# Designing a minibinder against a bacterial four-helix bundle

The starting design is a 65-residue minibinder that lays its third helix along a bacterial four-helix bundle protein. No binding data have been collected; all structures and effects here are computed predictions.

Target: MKIEKFEDLISWQESRKLNKSIYELTNSFILKDRDLSQQIRRASVSVMANIAEGFMRFGFKERKQFYTMSRSSLSELKSHFYIVLDLKLINQSDFDLIIQQIDIVGKLLSGMIRSIARYH

Starting design: MMTIEEKAKLALKIMEENGIDIQDYIDGDDDVEFPMEFDNDEEEFKFVVLVIQSIYLDYIKPNLQ

Computed backbone of the complex, before any changes:
Amino acid sequence: MKIEKFEDLISWQESRKLNKSIYELTNSFILKDRDLSQQIRRASVSVMANIAEGFMRFGFKERKQFYTMSRSSLSELKSHFYIVLDLKLINQSDFDLIIQQIDIVGKLLSGMIRSIARYH
Amino acid sequence: MMTIEEKAKLALKIMEENGIDIQDYIDGDDDVEFPMEFDNDEEEFKFVVLVIQSIYLDYIKPNLQ
């Protein structure tokens, strides 16, 4: 396994899988709440895009900044799903599965941020 | 001379031998210094990413629902 392009990052691969799950899940309630669904989708796309953008930076300060923005978008996404749950737009089982995917991406992102130690 | 991939495998062995909890490492709760040297910051970044990815693939992903 080698890392030469952003597609080689498992954080990106899992964020892509998460984004697919997000679009499938929001399809089930977008007619009930279009604005919430659009905010969720936008946050999910930002997670994925910021990982790719960060990898392409030559400076590690900028790279860390993009990965941090990705983690912030992931937190926003997680927060939105508590609203989705409270409004009963999805069941607990689907909520638990999507939170698990979100948390996996979060762990992988935090690992990449740590790999850019403060001494770089 | 070890490849980055070989260094990552050695890092996992070092963690196991020293009783370092892999979950604590991936969560950022445990600082681990590895004895490997790197020619530049990009190689070190890729090394750490490979360690994290190996932990995910070998220990985390198989246990997901």

Binder Phe45 sits among target Phe55, Phe60, Arg63, Tyr67 and Ile116. Further along, binder Tyr56 lies against target Ile10, Ile104 and Leu108 and hydrogen-bonds to Glu14. The binder's second helix reaches target Lys107 and Arg114. Each variant edits the running best and is compared with it.

## The second and third helices

Putting phenylalanine in place of Tyr25, tyrosine in place of Ile26 and proline in place of Val32 seems to hurt predicted binding. The binder docks differently: residue 25 trades its backbone hydrogen bond to target Arg114 for contact with Ser115, while Tyr26 and Pro32 find no steady partner.

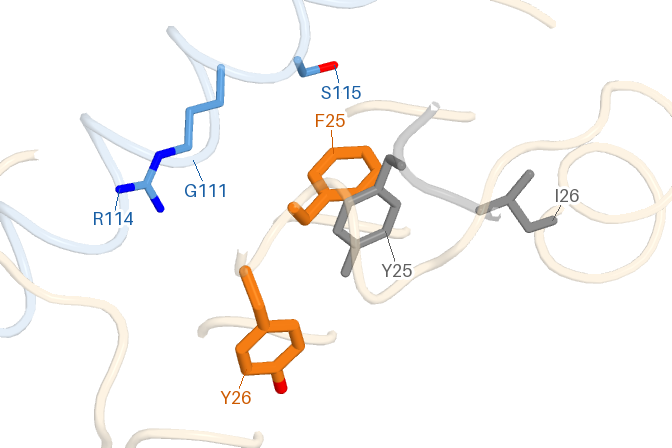
Phe25 and Tyr26 near target Gly111, Arg114 and Ser115, with the old binder overlaid on the new pose (old side chains gray, new orange, target blue). Only one of the repeated predictions is pictured each time, with dashes for its possible hydrogen bonds; the discussion ignores those that don't recur across predictions.

In the presence of lysine in place of Leu50, phenylalanine in place of Tyr56 and threonine in place of Leu64, predicted binding appears greatly diminished. No reliable pose emerges. The edits remove the hydroxyl that bonds to target Glu14 and two leucines that covered target Met1, Ile3 and Ile104; any of these losses could matter.

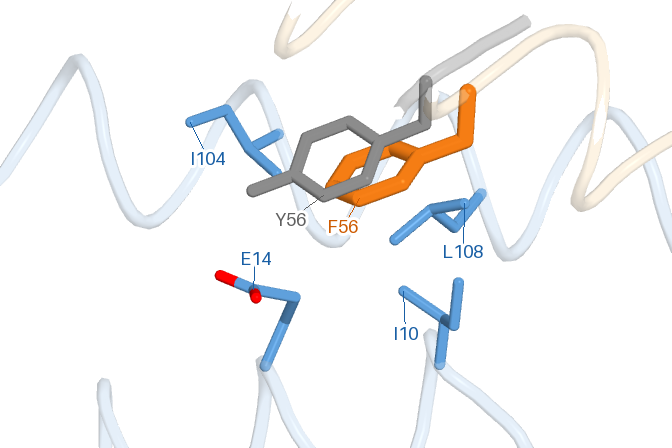
Phenylalanine replacing Tyr56, with target Ile10, Glu14, Ile104 and Leu108.

Binding-wise, the variant with glutamate in place of Gln23 is predicted to be improved, and it becomes the running best. Glutamine only grazed target Lys107, and glutamate makes no lasting contact. Longer-range attraction to this basic surface may explain the gain.

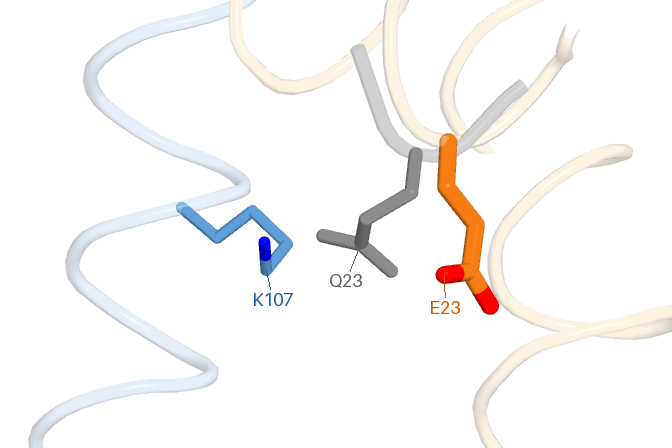
Glutamate replacing Gln23, with target Lys107.

Here is the call for lysine in place of Glu42: predicted binding is about flat, so the edit is not kept. The salt bridge to target Arg63 goes, but binder Glu44 gains contacts with target Phe60 and His120, perhaps compensating.

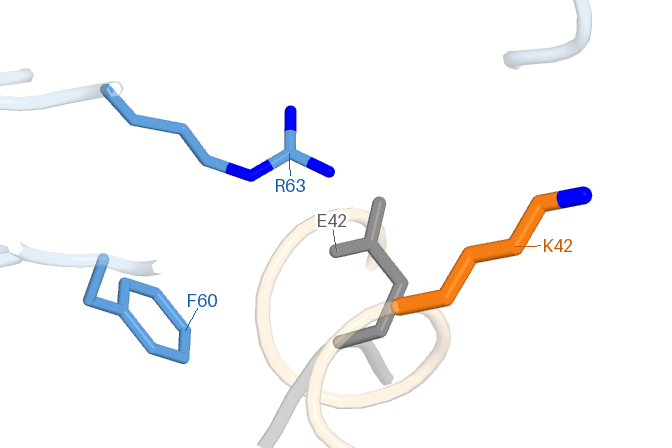
Lysine replacing Glu42, with target Phe60 and Arg63.

## The loop and the helices flanking it

With phenylalanine in place of Tyr25, proline in place of Val32 and phenylalanine in place of Met36, the target is predicted to be engaged better, and all three carry forward. Residue 25 goes from brushing target Arg114 to forming a backbone hydrogen bond with it, and binder Asp31 now meets target Arg118. Pro32 and Phe36 lack steady target contacts but may shape the loop. No single edit can take the credit.

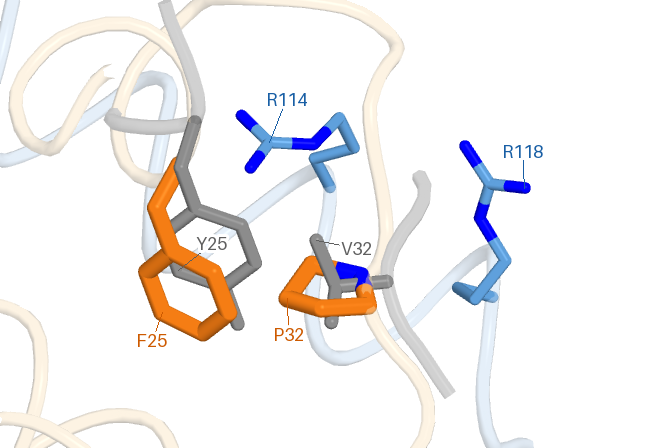
Phe25 and Pro32 replacing tyrosine and valine, with target Arg114 and Arg118.

The binder bearing asparagine in place of Ile26, methionine in place of Lys46 and asparagine in place of Leu64 badly underperforms the running best in prediction. Its placement becomes uncertain. Polar side chains replace the packing against target Lys107 and Ile104, and methionine cannot reproduce lysine's hydrogen bond to the backbone of target Ile3.

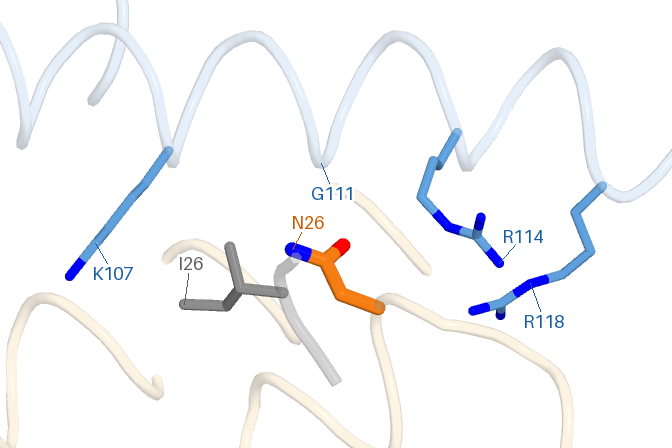
Asparagine replacing Ile26, with target Lys107, Gly111, Arg114 and Arg118.

Aspartate in place of Gly28 seems to hurt predicted binding. The backbone hydrogen bond to target Arg114 survives, so contacts do not explain the loss. The loop may need glycine's conformational freedom.

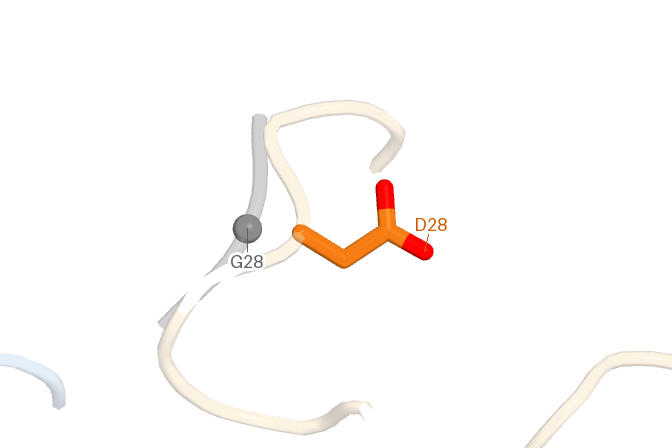
Aspartate replacing Gly28, with no target residue near enough to draw.

In the presence of glutamate in place of Asp31, threonine in place of Val48 and phenylalanine in place of Val49, modelled binding appears sharply diminished. No dependable pose remains. Asp31 paired with target Arg118, Val48 lay against target Ser115 and Tyr119, and Val49 against target Ile3. Added polarity or bulk may disrupt this close fit.

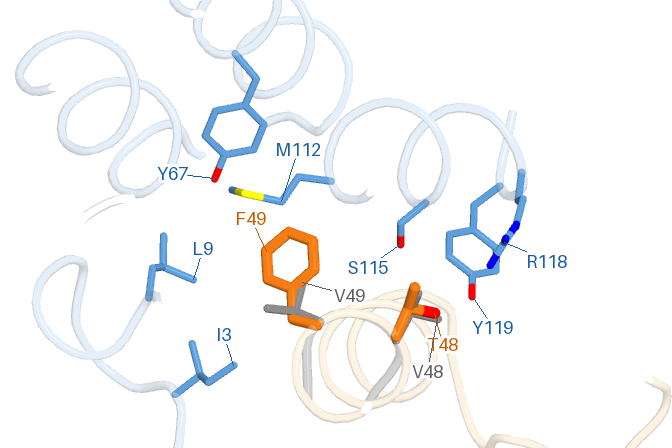
Thr48 and Phe49 replacing valines, with target Ile3, Tyr67, Met112, Ser115 and Tyr119.

Binding-wise, the variant with valine in place of Ile26, leucine in place of Glu42 and glutamine in place of Glu44 is predicted to be severely impaired. Val26 still touches target Lys107 but loses the backbone bond to Arg114. Leu42 cannot form a salt bridge with target Arg63, while Gln44 stays against target Tyr119. Since Lys42 was tolerated, the missing bridge alone seems an insufficient explanation.

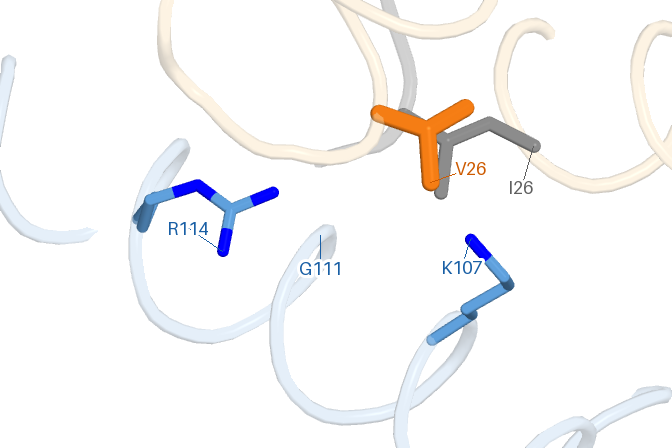
Valine replacing Ile26, with target Lys107, Gly111 and Arg114.

## The two ends of the binder

Here is the call for serine in place of Tyr56, arginine in place of Lys61 and lysine in place of Leu64: predicted binding is far down. The binder finds no convincing pose. Serine is probably too small to cover tyrosine's hydrophobic patch, arginine keeps a positive charge where Lys61 neighbored target Lys17, and leucine's packing on target Ile104 is given up.

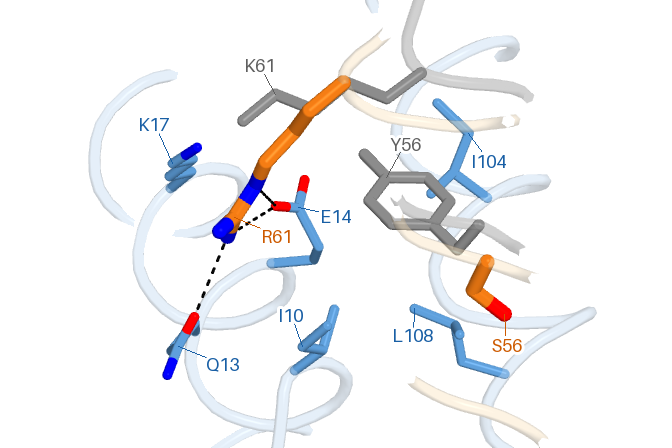
Ser56 and Arg61 replacing tyrosine and lysine, with target Ile10, Glu14, Lys17, Ile104 and Leu108.

With aspartate in place of Glu5, the target is predicted to be engaged about as well as by the running best, which stays unchanged. The shorter acid exchanges contact with target Lys2 for a hydrogen bond to the backbone of Met1, apparently an even trade.

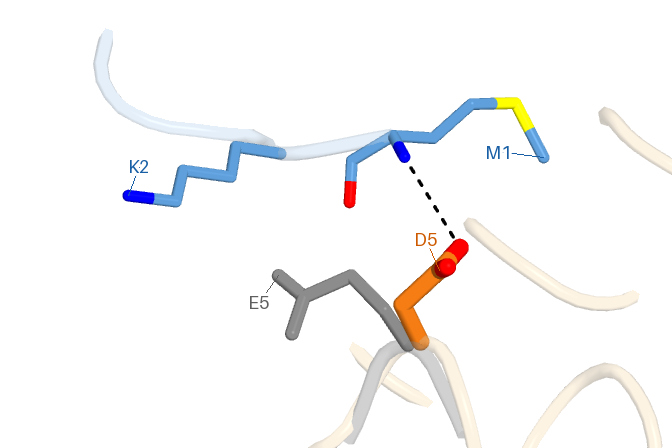
Aspartate replacing Glu5, with target Met1 and Lys2.

## Side chains facing target Lys107 and Met1

The binder bearing tyrosine in place of Ile26 is predicted to outperform the running best, and takes over. Residue 26 keeps its contact with target Lys107 and backbone bond to Arg114, and now also reaches Leu108. The broad ring plausibly covers more nonpolar surface. The first variant's three edits are now all present, this time with Glu23 and Phe36, suggesting that context matters.

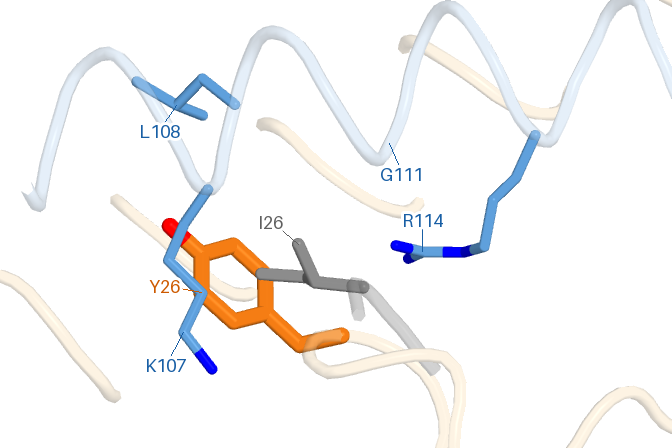
Tyrosine replacing Ile26, with target Lys107, Leu108, Gly111 and Arg114.

Phenylalanine in place of Leu50 seems to hurt predicted binding. Both side chains touch target Met1 and Ile3, so the contacts leave the loss unexplained; the rigid ring may simply fit less well.

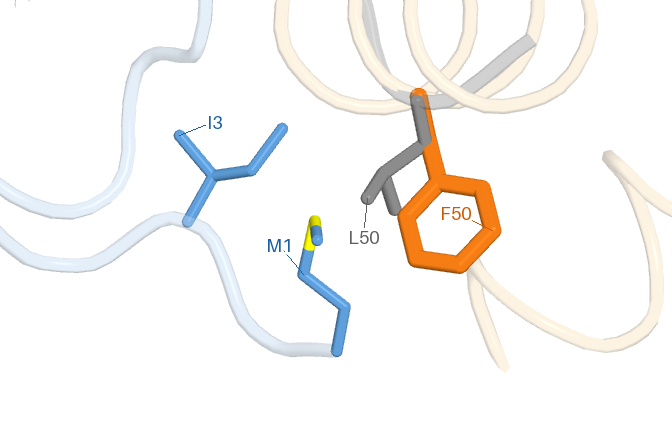
Phenylalanine replacing Leu50, with target Met1 and Ile3.

In the presence of asparagine in place of Glu44 and phenylalanine in place of both Leu57 and Leu64, predicted binding appears much diminished. Asn44 still meets target Tyr119, but Phe57 keeps only target Ile10, losing Met1, and Phe64 leaves target Ile104. Binder Tyr26 also loses its backbone bond to target Arg114. Larger hydrophobic residues do not guarantee more packing.

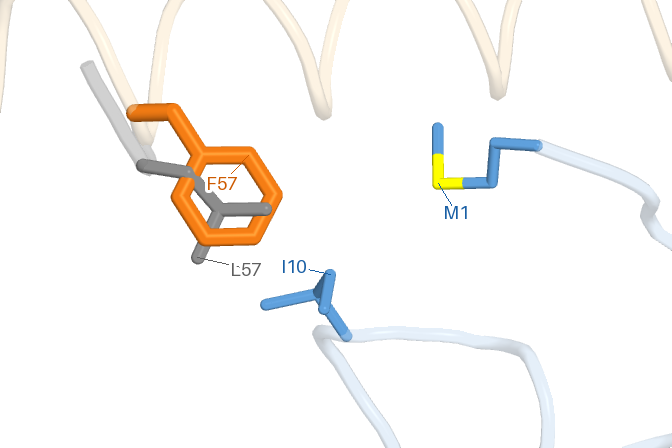
Phenylalanine replacing Leu57, with target Met1 and Ile10.

## The target's N-terminus and arginines

Binding-wise, the variant with valine in place of Glu5 is predicted to be heavily impaired. Glutamate lay against target Lys2; with valine, no pose is trustworthy. Because aspartate was tolerated, an acidic or at least polar residue seems to be needed here.

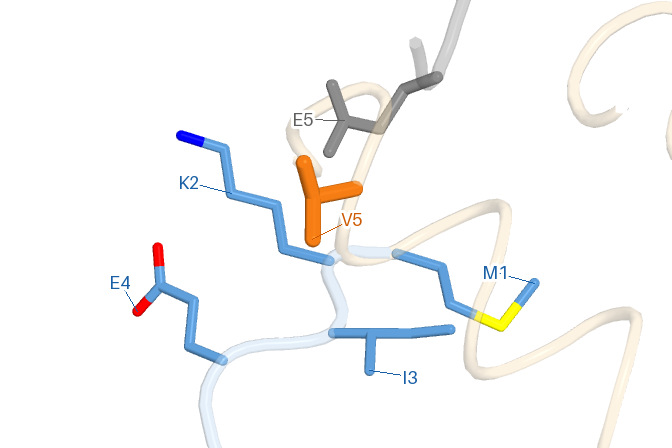
Valine replacing Glu5, overlaid on the earlier pose, with target Met1, Lys2, Ile3 and Glu4.

Here is the call for aspartate in place of Glu5, histidine in place of Tyr26 and tryptophan in place of Lys46: predicted binding is steeply down. Asp5, harmless alone, again bonds to target Met1. Trp46 adds packing on target Leu9 and Phe55 but forfeits the hydrogen bond to Ile3. His26 loses tyrosine's contacts, and binder Asp27 its salt bridge to target Lys107.

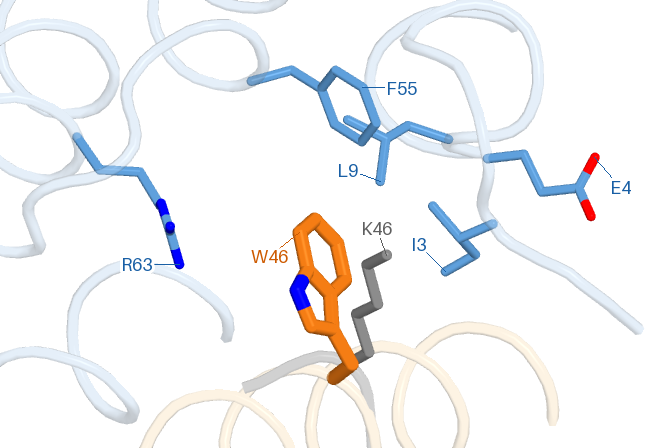
Tryptophan replacing Lys46, with target Ile3, Glu4, Leu9, Phe55 and Arg63.

With aspartate in place of Pro32, the target is predicted to be engaged far worse than by the running best. Proline had no steady target contact. Asp32 gains a backbone hydrogen bond to target Arg118, but binder Asp31 loses its salt bridge to that arginine. Proline may hold the loop so that this pair can form.

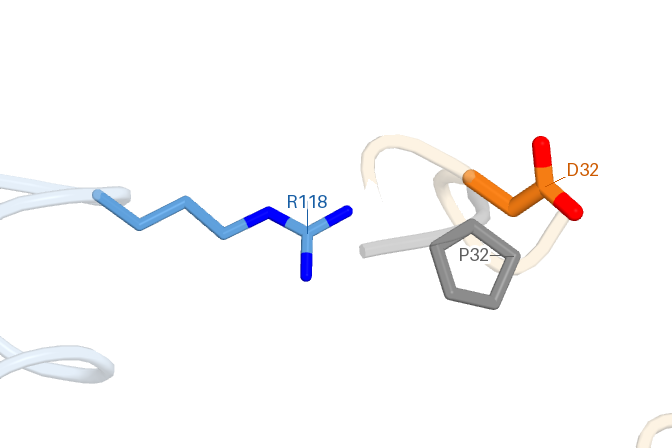
Aspartate replacing Pro32, with target Arg118.

The binder bearing alanine in place of Phe25, serine in place of Asp31 and tyrosine in place of Val49 is predicted to fall far short of the running best. No pose is well defined. Alanine might unsettle the backbone that bonded to target Arg114, serine removes the charge facing target Arg118, and tyrosine may crowd target Ile3.

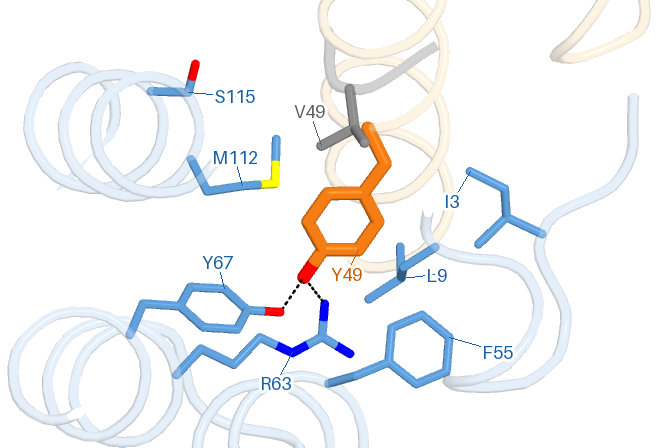
Tyrosine replacing Val49, with target Ile3, Leu9, Phe55, Arg63, Tyr67, Met112 and Ser115.

## What this target wants

The best design overall carries Glu23, Phe25, Tyr26, Pro32 and Phe36. Its predicted binding is far better than the starting design's, and its interface is modelled with confidence.

Final design: MMTIEEKAKLALKIMEENGIDIEDFYDGDDDPEFPFEFDNDEEEFKFVVLVIQSIYLDYIKPNLQ

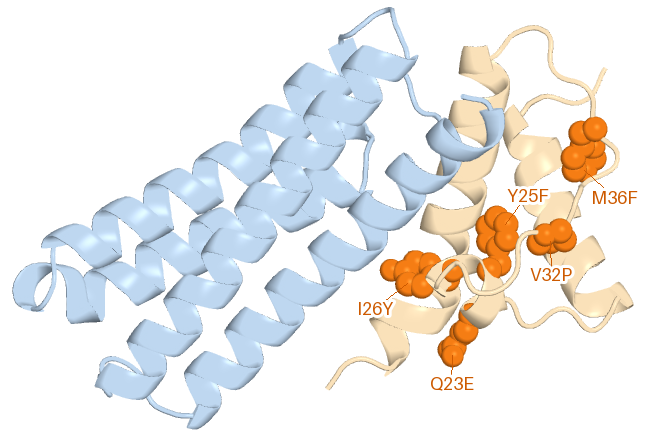
The final complex, target pale blue and binder pale orange, with changed side chains as orange spheres.

The predictions favor keeping the binder's third helix intact: aromatic Phe45 and Tyr56 on the hydrophobic patches, compact valines at 48 and 49, and leucines at 50, 57 and 64. Binder Lys46 and Gln53 hydrogen-bond to the target backbone. Much of this evidence comes from combined edits, and Phe45 and Gln53 were never varied.

Elsewhere on the binder, they favor tyrosine at 26 against target Lys107 and Leu108, acids at 5 and 23, and Asp27, Asp31 and Glu33 facing target Lys107 and Arg118, with Gly28 and Pro32 in the loop. They argue against valine at 5, aspartate at 28 or 32, and swapping the third helix's aliphatic contact residues for aromatic rings.